# Mutations in a minibinder against a bacterial HTH-like domain-containing protein

Target sequence: MTINELGTALGNLYHNAQEGEAVAMIHLFGIKYAKEIKEGRYNKKEIAKAAKMPESYGTEISKGVKLAQYVTVKEKIR

Starting binder sequence: SNKKLAFPPSLSRSQAAQAMKRIDAAGLTPEIDDDEVEGASPETKARYEAMNDAWASITEEFVKENQ

The predicted pose of the binder on its target:
């Protein structure tokens, strides 16, 4: 995937989130795409920028990618 | 069929969100990204490893509570 495709996927999860769940969707994005992000060596701040979100949300992406080292998520992410 | 030992263990979407909330409440936000560890000072590497241990402990506890 390209950085723009990752940004689109993040934007879809974030903007379709129920109220109060927007940051949790950033974390779930990081879990879902952890392998792709790590293999592609993408800068998480640049992914947030591609999603038209503040670069500071790169930290939240990184937390999701890191959580994926310790757990998997069984359910489909809508 | 033969279930291999999960490593990492599986959580639901809401469980993963709750695990992250507990990690945030513990103040365990990474100061450096995984990509930056190799070039970090010994002191920063030590804090990074201690943080990793805390993340592992919180997630393991969450799995036990939710099995």
């Amino acid at each position: 995937m390209t950085i723009n495709e990752l940004g689109t996927a993040l934007g879809n999860l974030y903007h379709n989130a129920q109220e109060g769940e927007a940051v949790a969707m950033i974390h779930l994005f990081g879990i879902k795409y952890a392998k792709e992000i790590k293999e592609g060596r993408y800068n998480k701040k640049e992914i947030a920028k591609a999603a038209k979100m503040p670069e500071s949300y790169g930290t939240e992406i990184s937390k999701g990618v890191k959580l994926a080292q310790y757990v998997t998520v069984k359910e489909k992410i809508r | 069929s033969n279930k291999k030992l999960a490593f990492p263990p599986s959580l639901s979407r809401s469980q993963a969100a709750q695990a992250m909330k507990r990690i945030d409440a513990a103040g365990l936000t990474p100061e450096i990204d995984d990509d930056e560890v190799e070039g970090a000072s010994p002191e920063t590497k030590a804090r990074y490893e201690a943080m990793n241990d805390a993340w592992a402990s919180i997630t393991e506890e969450f799995v036990k509570e939710n099995q």

All structures and effects on binding described here are computed, and none has been tested by experiment.

## M20A and D35L

The M20A/D35L variant should bind the target much less tightly than its parent, the starting binder. In the parent, M20 in helix 1 rests against target H27, K63 and L67, while D35 in helix 2 only grazes target K44. The variant cannot be placed reliably on the target. Losing methionine's long nonpolar side chain is the likelier cause, although the two mutations are not tested separately.

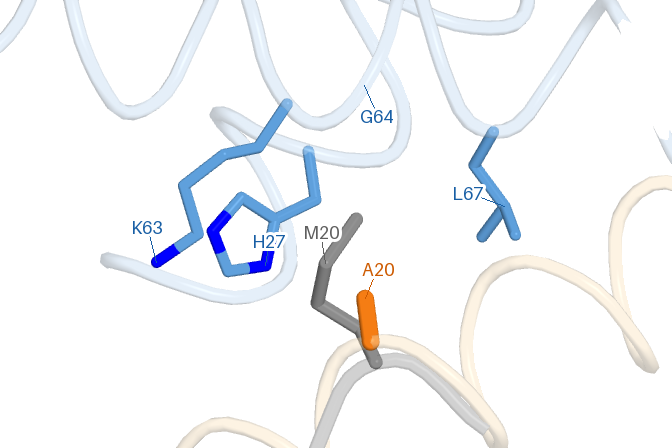
M20A near target H27, K63 and L67, with the variant overlaid on the parent's pose, the old side chain gray, the new one orange and target residues blue. Only one of the repeated predictions is pictured each time, with dashes for its possible hydrogen bonds; the description keeps to bonds found in a majority of the models.

## R13A and N52S

With R13A and N52S in the sequence, predicted affinity is higher. Position 13 in helix 1 touches target L28 as either arginine or alanine, so that contact does not need a long, charged side chain. In helix 3, S52 keeps the hydrogen bond that N52 makes to target K66 but gives up one involving the backbone with target Y70.

Elsewhere, binder P30 settles against target K66, and binder D34 trades target K66 and Q69 for salt bridges with target K38 and K44. The gain cannot be assigned to either mutation, and both are carried forward in the new parent.

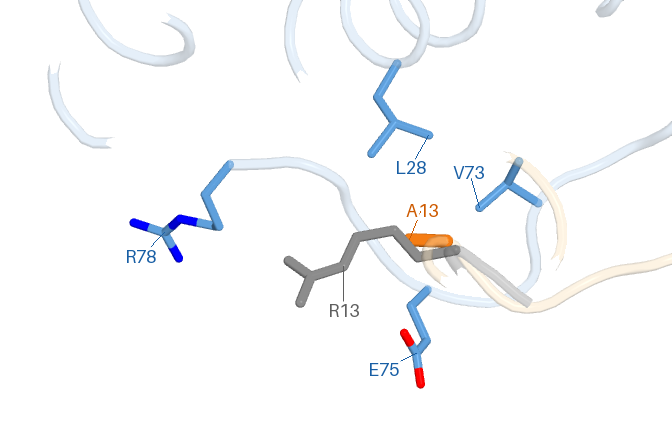
R13A beside target L28, V73, E75 and R78.

## T29R and D33I

The binder bearing T29R and D33I is expected to hold the target far more weakly than the parent. Both positions lie in a binder loop, where T29 touches target K63, and D33 forms a salt bridge with target K44 and a hydrogen bond with target S62. No dependable bound structure emerges for the variant. Isoleucine can make neither polar interaction, and arginine would bring positive charge close to a lysine, so either mutation could be responsible.

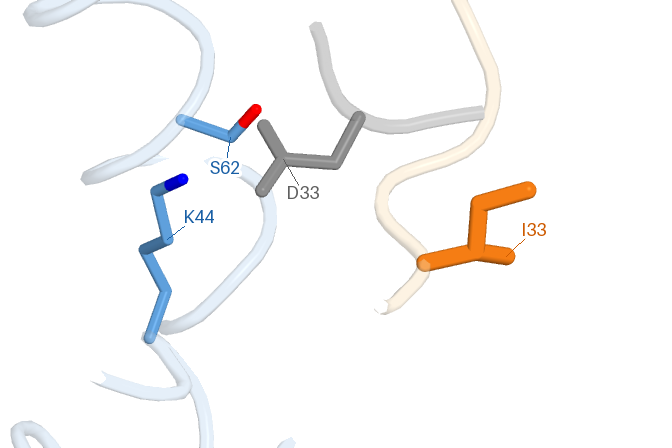
D33I with target K44 and S62, with the variant overlaid on the parent's pose.

## T29N and Y48F

Applied to this binder, T29N and Y48F are predicted to be strongly detrimental to binding. N29 replaces threonine's packing against target K63 with a hydrogen bond. F48 in helix 3 lacks the hydroxyl through which tyrosine bonds to target K66, and only brushes that residue. Binder D34 moves its salt bridge from target K44 to K66, and binder D33 loses its packing against K44. With polar contacts both gained and lost, the size of the drop is not readily explained.

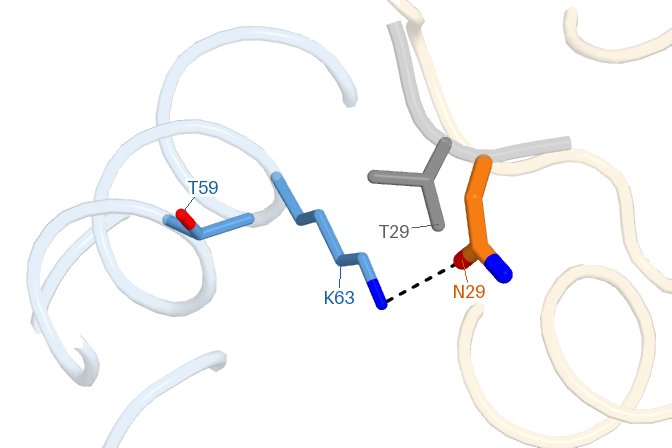
T29N beside target T59 and K63.

## S10F and S52T

The S10F/S52T variant should bind less tightly than the parent. S10, in the binder's N-terminal loop, skims target T72, V73 and K74, whereas F10 lies against T72 and K74. T52 preserves the hydrogen bond to target K66 and adds packing there. However, binder P30 loses contact with target K66, and binder T59 with target V71. The extra bulk may improve local contact at the expense of the fit elsewhere.

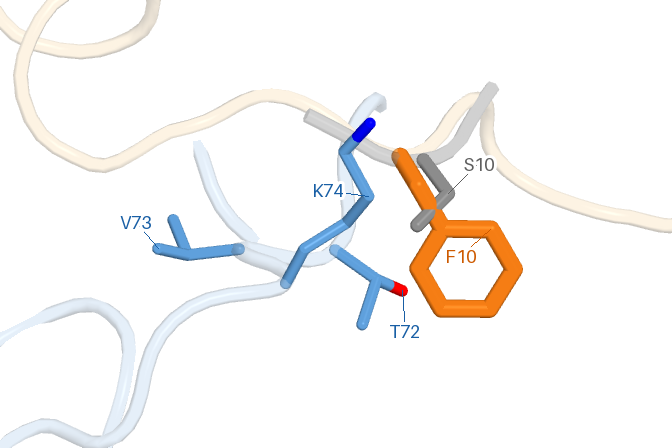
S10F beside target T72, V73 and K74.

## P8L and D34K

Once P8L and D34K are introduced, computed affinity is lower. L8 extends the loop's contact from target V71 and T72 to Q69 and Y70 as well. In helix 2, K34 forfeits aspartate's salt bridges with target K38 and K44 and only lightly meets target Q69. Packing by binder D33 and T59 also weakens. Reversing a charge beside target lysines plausibly outweighs any benefit from the leucine.

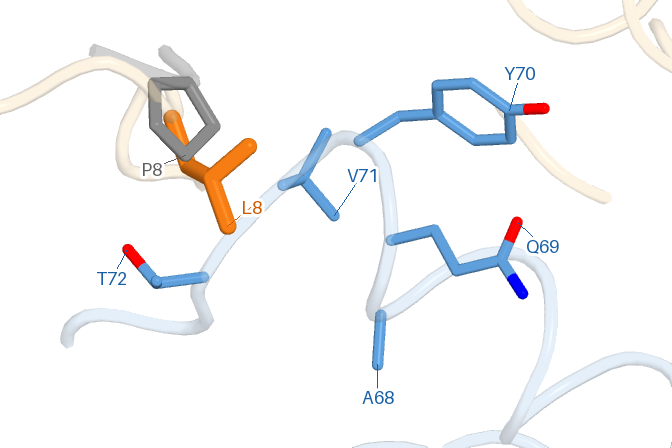
P8L alongside target Q69, Y70, V71 and T72.

## Y48H and K64R

The binder bearing Y48H and K64R is predicted to stick to the target better than the parent. H48 loses tyrosine's hydrogen bond to target K66 and makes only marginal contact. Position 64, late in helix 3, has no consistent target contact as either lysine or arginine.

Binder D34 releases target K38 and regains its salt bridge with target K66 and hydrogen bond with target Q69, while binder D24 moves away from the like-charged target E60. These shifts may help, but the mutated residues' own contacts do not explain the gain. The hydrogen bond from position 48 appears dispensable, making its loss a doubtful explanation for the T29N/Y48F result. Both mutations join the parent.

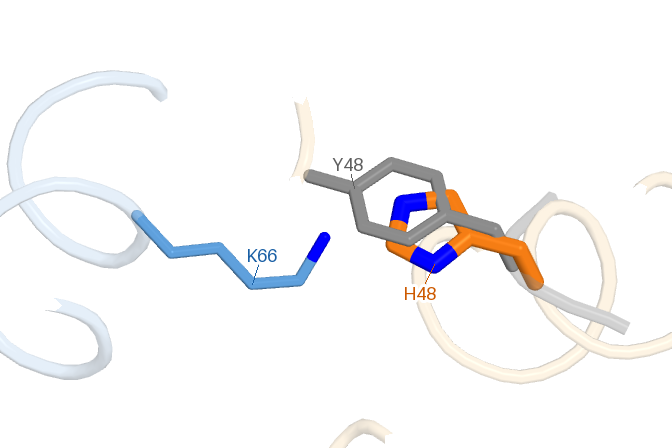
Y48H beside target K66.

## P9A and A56V

Together, P9A and A56V are predicted to be beneficial for binding. Position 9 keeps its backbone hydrogen bond with target T72, which does not require proline. V56 in helix 3 offers a larger nonpolar surface to target Y70, the same ring that alanine touches.

Binder K3 and L5 now also lie against target Y70, and binder S12 meets target E75, while binder P8 leaves target V71 and T72 and binder D35 loses a salt bridge with target K44. A more flexible loop and fuller burial of the tyrosine could each contribute. This design becomes the parent.

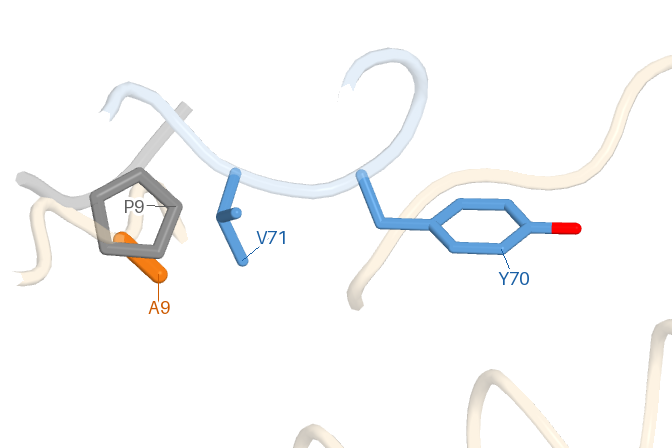
P9A near target Y70 and V71.

## S10N and K21R

The S10N/K21R variant should bind the target less tightly than the parent. N10 turns serine's glancing contacts into a hydrogen bond with target T72 and packing against target K74. In helix 1, R21 maintains lysine's salt bridge with target E21. Binder M51 gains contact with target K66, but binder K3 leaves target Y70. These changes do not clearly account for the decline.

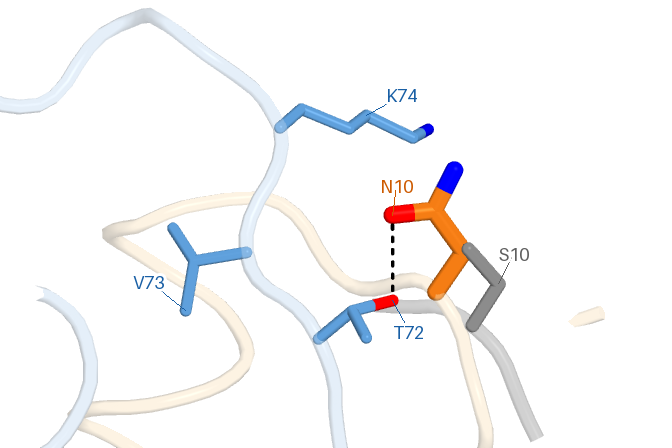
S10N beside target T72, V73 and K74.

## L11K and S52K

With L11K and S52K in place, predicted affinity falls sharply. In the parent, the side chain of loop residue L11 sits against target V71 while its backbone hydrogen-bonds to the backbone of target T72 and K74. S52 bonds to target K66. Modeling yields no trustworthy complex for the variant, probably because one lysine puts charge at a nonpolar contact, the other faces a like charge, or both.

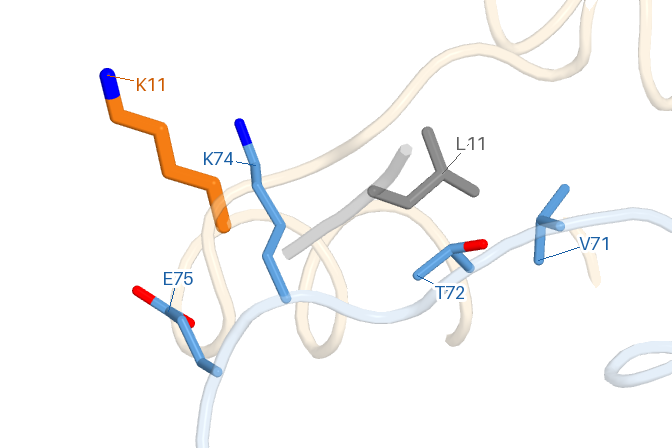
L11K near target V71, T72, K74 and E75, with the variant overlaid on the parent's pose.

## L5A and L11M

The binder bearing L5A and L11M is expected to grip the target less well than the parent. M11 reproduces leucine's contact with target V71 and its backbone hydrogen bonds. A5, in contrast, no longer reaches target Y70, and binder K3 also lets go of it. The loop rearranges so that binder F7 and A9 engage target Y70 and binder P8 touches target V71. Loss of the L5 contact may matter most, though a cost from methionine cannot be excluded.

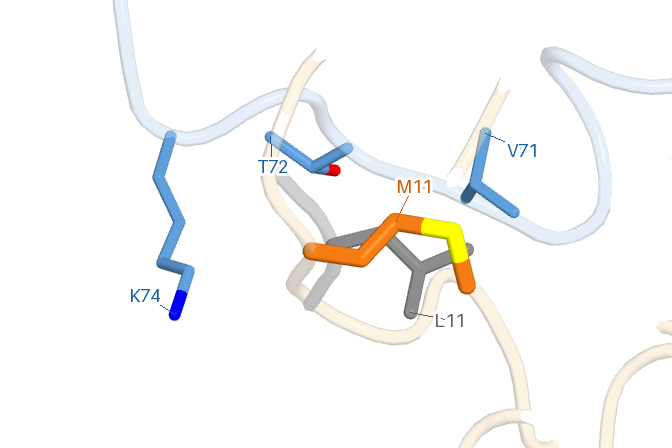
L11M beside target V71, T72 and K74.

## L11E and M20D

Applied to the parent, L11E and M20D are predicted to be severely detrimental. They put carboxylates where L11 meets target V71 and where M20 meets target H27, K63 and L67, and the variant's binding position becomes uncertain. Burying charge at these largely nonpolar sites is probably costly, even with target lysines nearby.

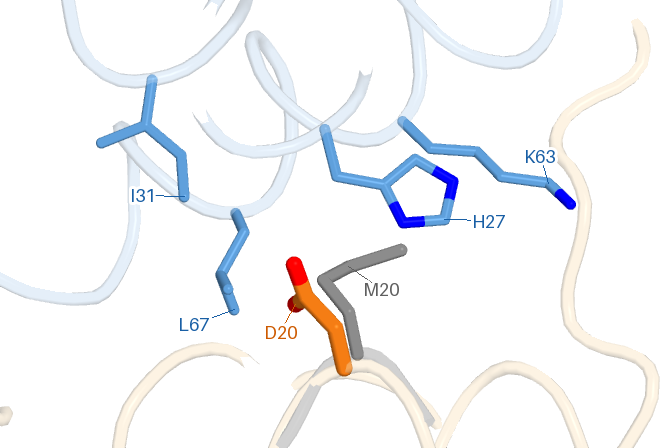
M20D near target H27, I31, K63 and L67, with the variant overlaid on the parent's pose.

## A9I and T59N

The A9I/T59N variant should bind more weakly than the parent. I9 keeps the backbone hydrogen bond to target T72 and adds one to target Y70. In helix 3, N59 leans on target Y70 in place of threonine's faint contacts with target L67 and V71. Meanwhile binder K3, S12 and T29 lose their contacts with target Y70, E75 and K63, respectively. The local gains may come with a less favorable overall fit.

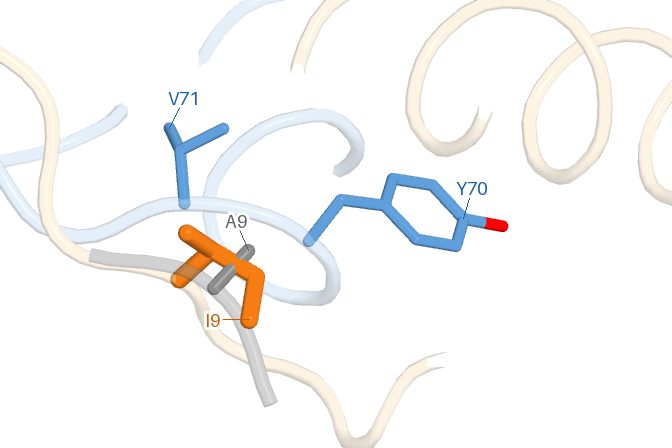
A9I near target Y70 and V71.

## D35N and V56T

Once D35N and V56T are in the sequence, modeled affinity is lower. N35 loses aspartate's charge and its slight contact with target K44. T56 still touches target Y70 and adds a hydrogen bond to it. However, binder K3 and L5 leave that tyrosine and binder S12 leaves target E75, as binder F7 and P8 move into contact. A nonpolar residue at 56 may better support the parent's loop arrangement, although the lost charge could also contribute.

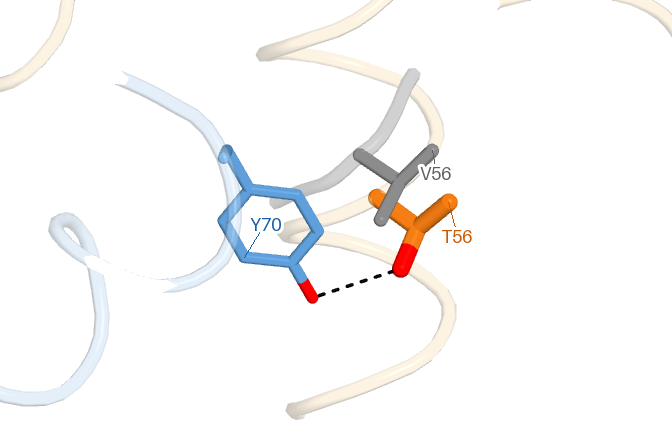
V56T beside target Y70.

## A13G and D24N

The binder bearing A13G and D24N is predicted to stick to the target far worse than the parent. A13 makes a backbone hydrogen bond to target E75, whereas G13 only skims target L28, V73 and E75. Further along helix 1, N24 removes a like-charge approach to target E60, present in this parent, but reduces the salt bridge with target K63 to a hydrogen bond. Binder K3 and P30 also lose their packing. Glycine may loosen the helix, and the salt bridge may be worth more than the repulsion costs.

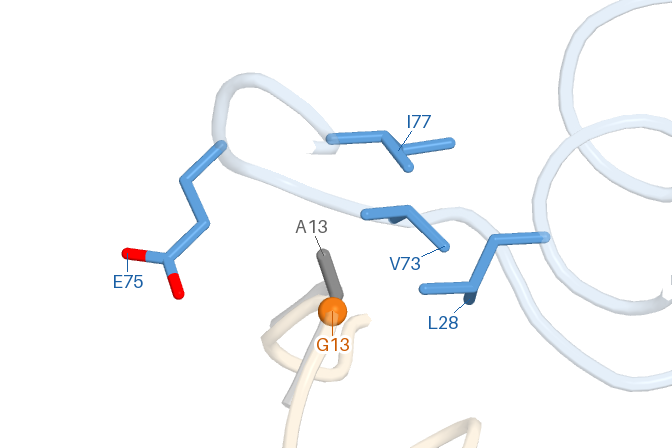
A13G near target L28, V73, E75 and I77.

## L11M and D33L

In combination, L11M and D33L are predicted to be highly detrimental to binding. M11 again preserves leucine's contacts. L33 loses the salt bridge with target K44 and the hydrogen bond with target S62, which it now merely grazes. Binder D35 picks up a salt bridge with K44, while binder A13 loses its bond to target E75. Because L11M accompanies a smaller decline when paired with L5A, and the D33I design also fares very poorly, losing D33 is the likelier cause.

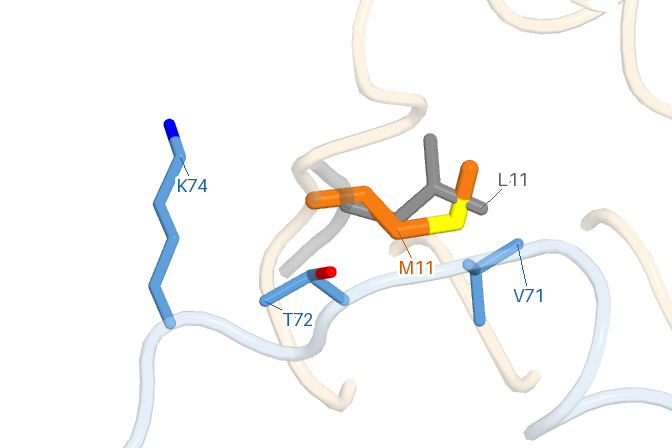
L11M with target V71, T72 and K74.

## Best design and target preferences

The best design carries P9A, R13A, Y48H, N52S, A56V and K64R. It is predicted to bind far better than the starting binder, with a confidently modeled interface.

Best binder sequence: SNKKLAFPASLSASQAAQAMKRIDAAGLTPEIDDDEVEGASPETKARHEAMSDAWVSITEEFVRENQ

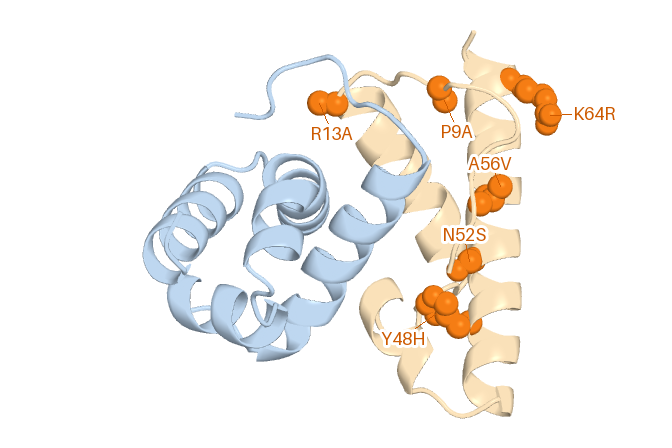
The final complex, with the target in pale blue, the binder in pale orange and side chains that differ from the start as orange spheres.

Because mutations are made in pairs, preferences at single positions are inferences. The predictions favor a nonpolar core, with binder M20 against target H27, K63 and L67, and binder W55, never mutated here, against target K63, K66, L67 and Y70. Binder V56, L5 and K3 gather around target Y70. Binder L11 covers target V71, while the backbone at binder positions 9 and 11 pairs with target T72 and K74.

Around this core, the predictions favor acidic binder residues facing target lysines: D24 at K63, D33 at K44 and D34 at K66. A small polar side chain at binder position 52 suits target K66, alanine suffices at 9 and 13, and binder K21 complements target E21. They disfavor charge at binder positions 11 and 20, a shortened side chain at 20, removal or reversal of those acidic charges, and replacement of T29 with arginine or asparagine. Larger side chains at 8, 9 and 10 add local contacts, but appear only in designs predicted to bind more weakly than their parents.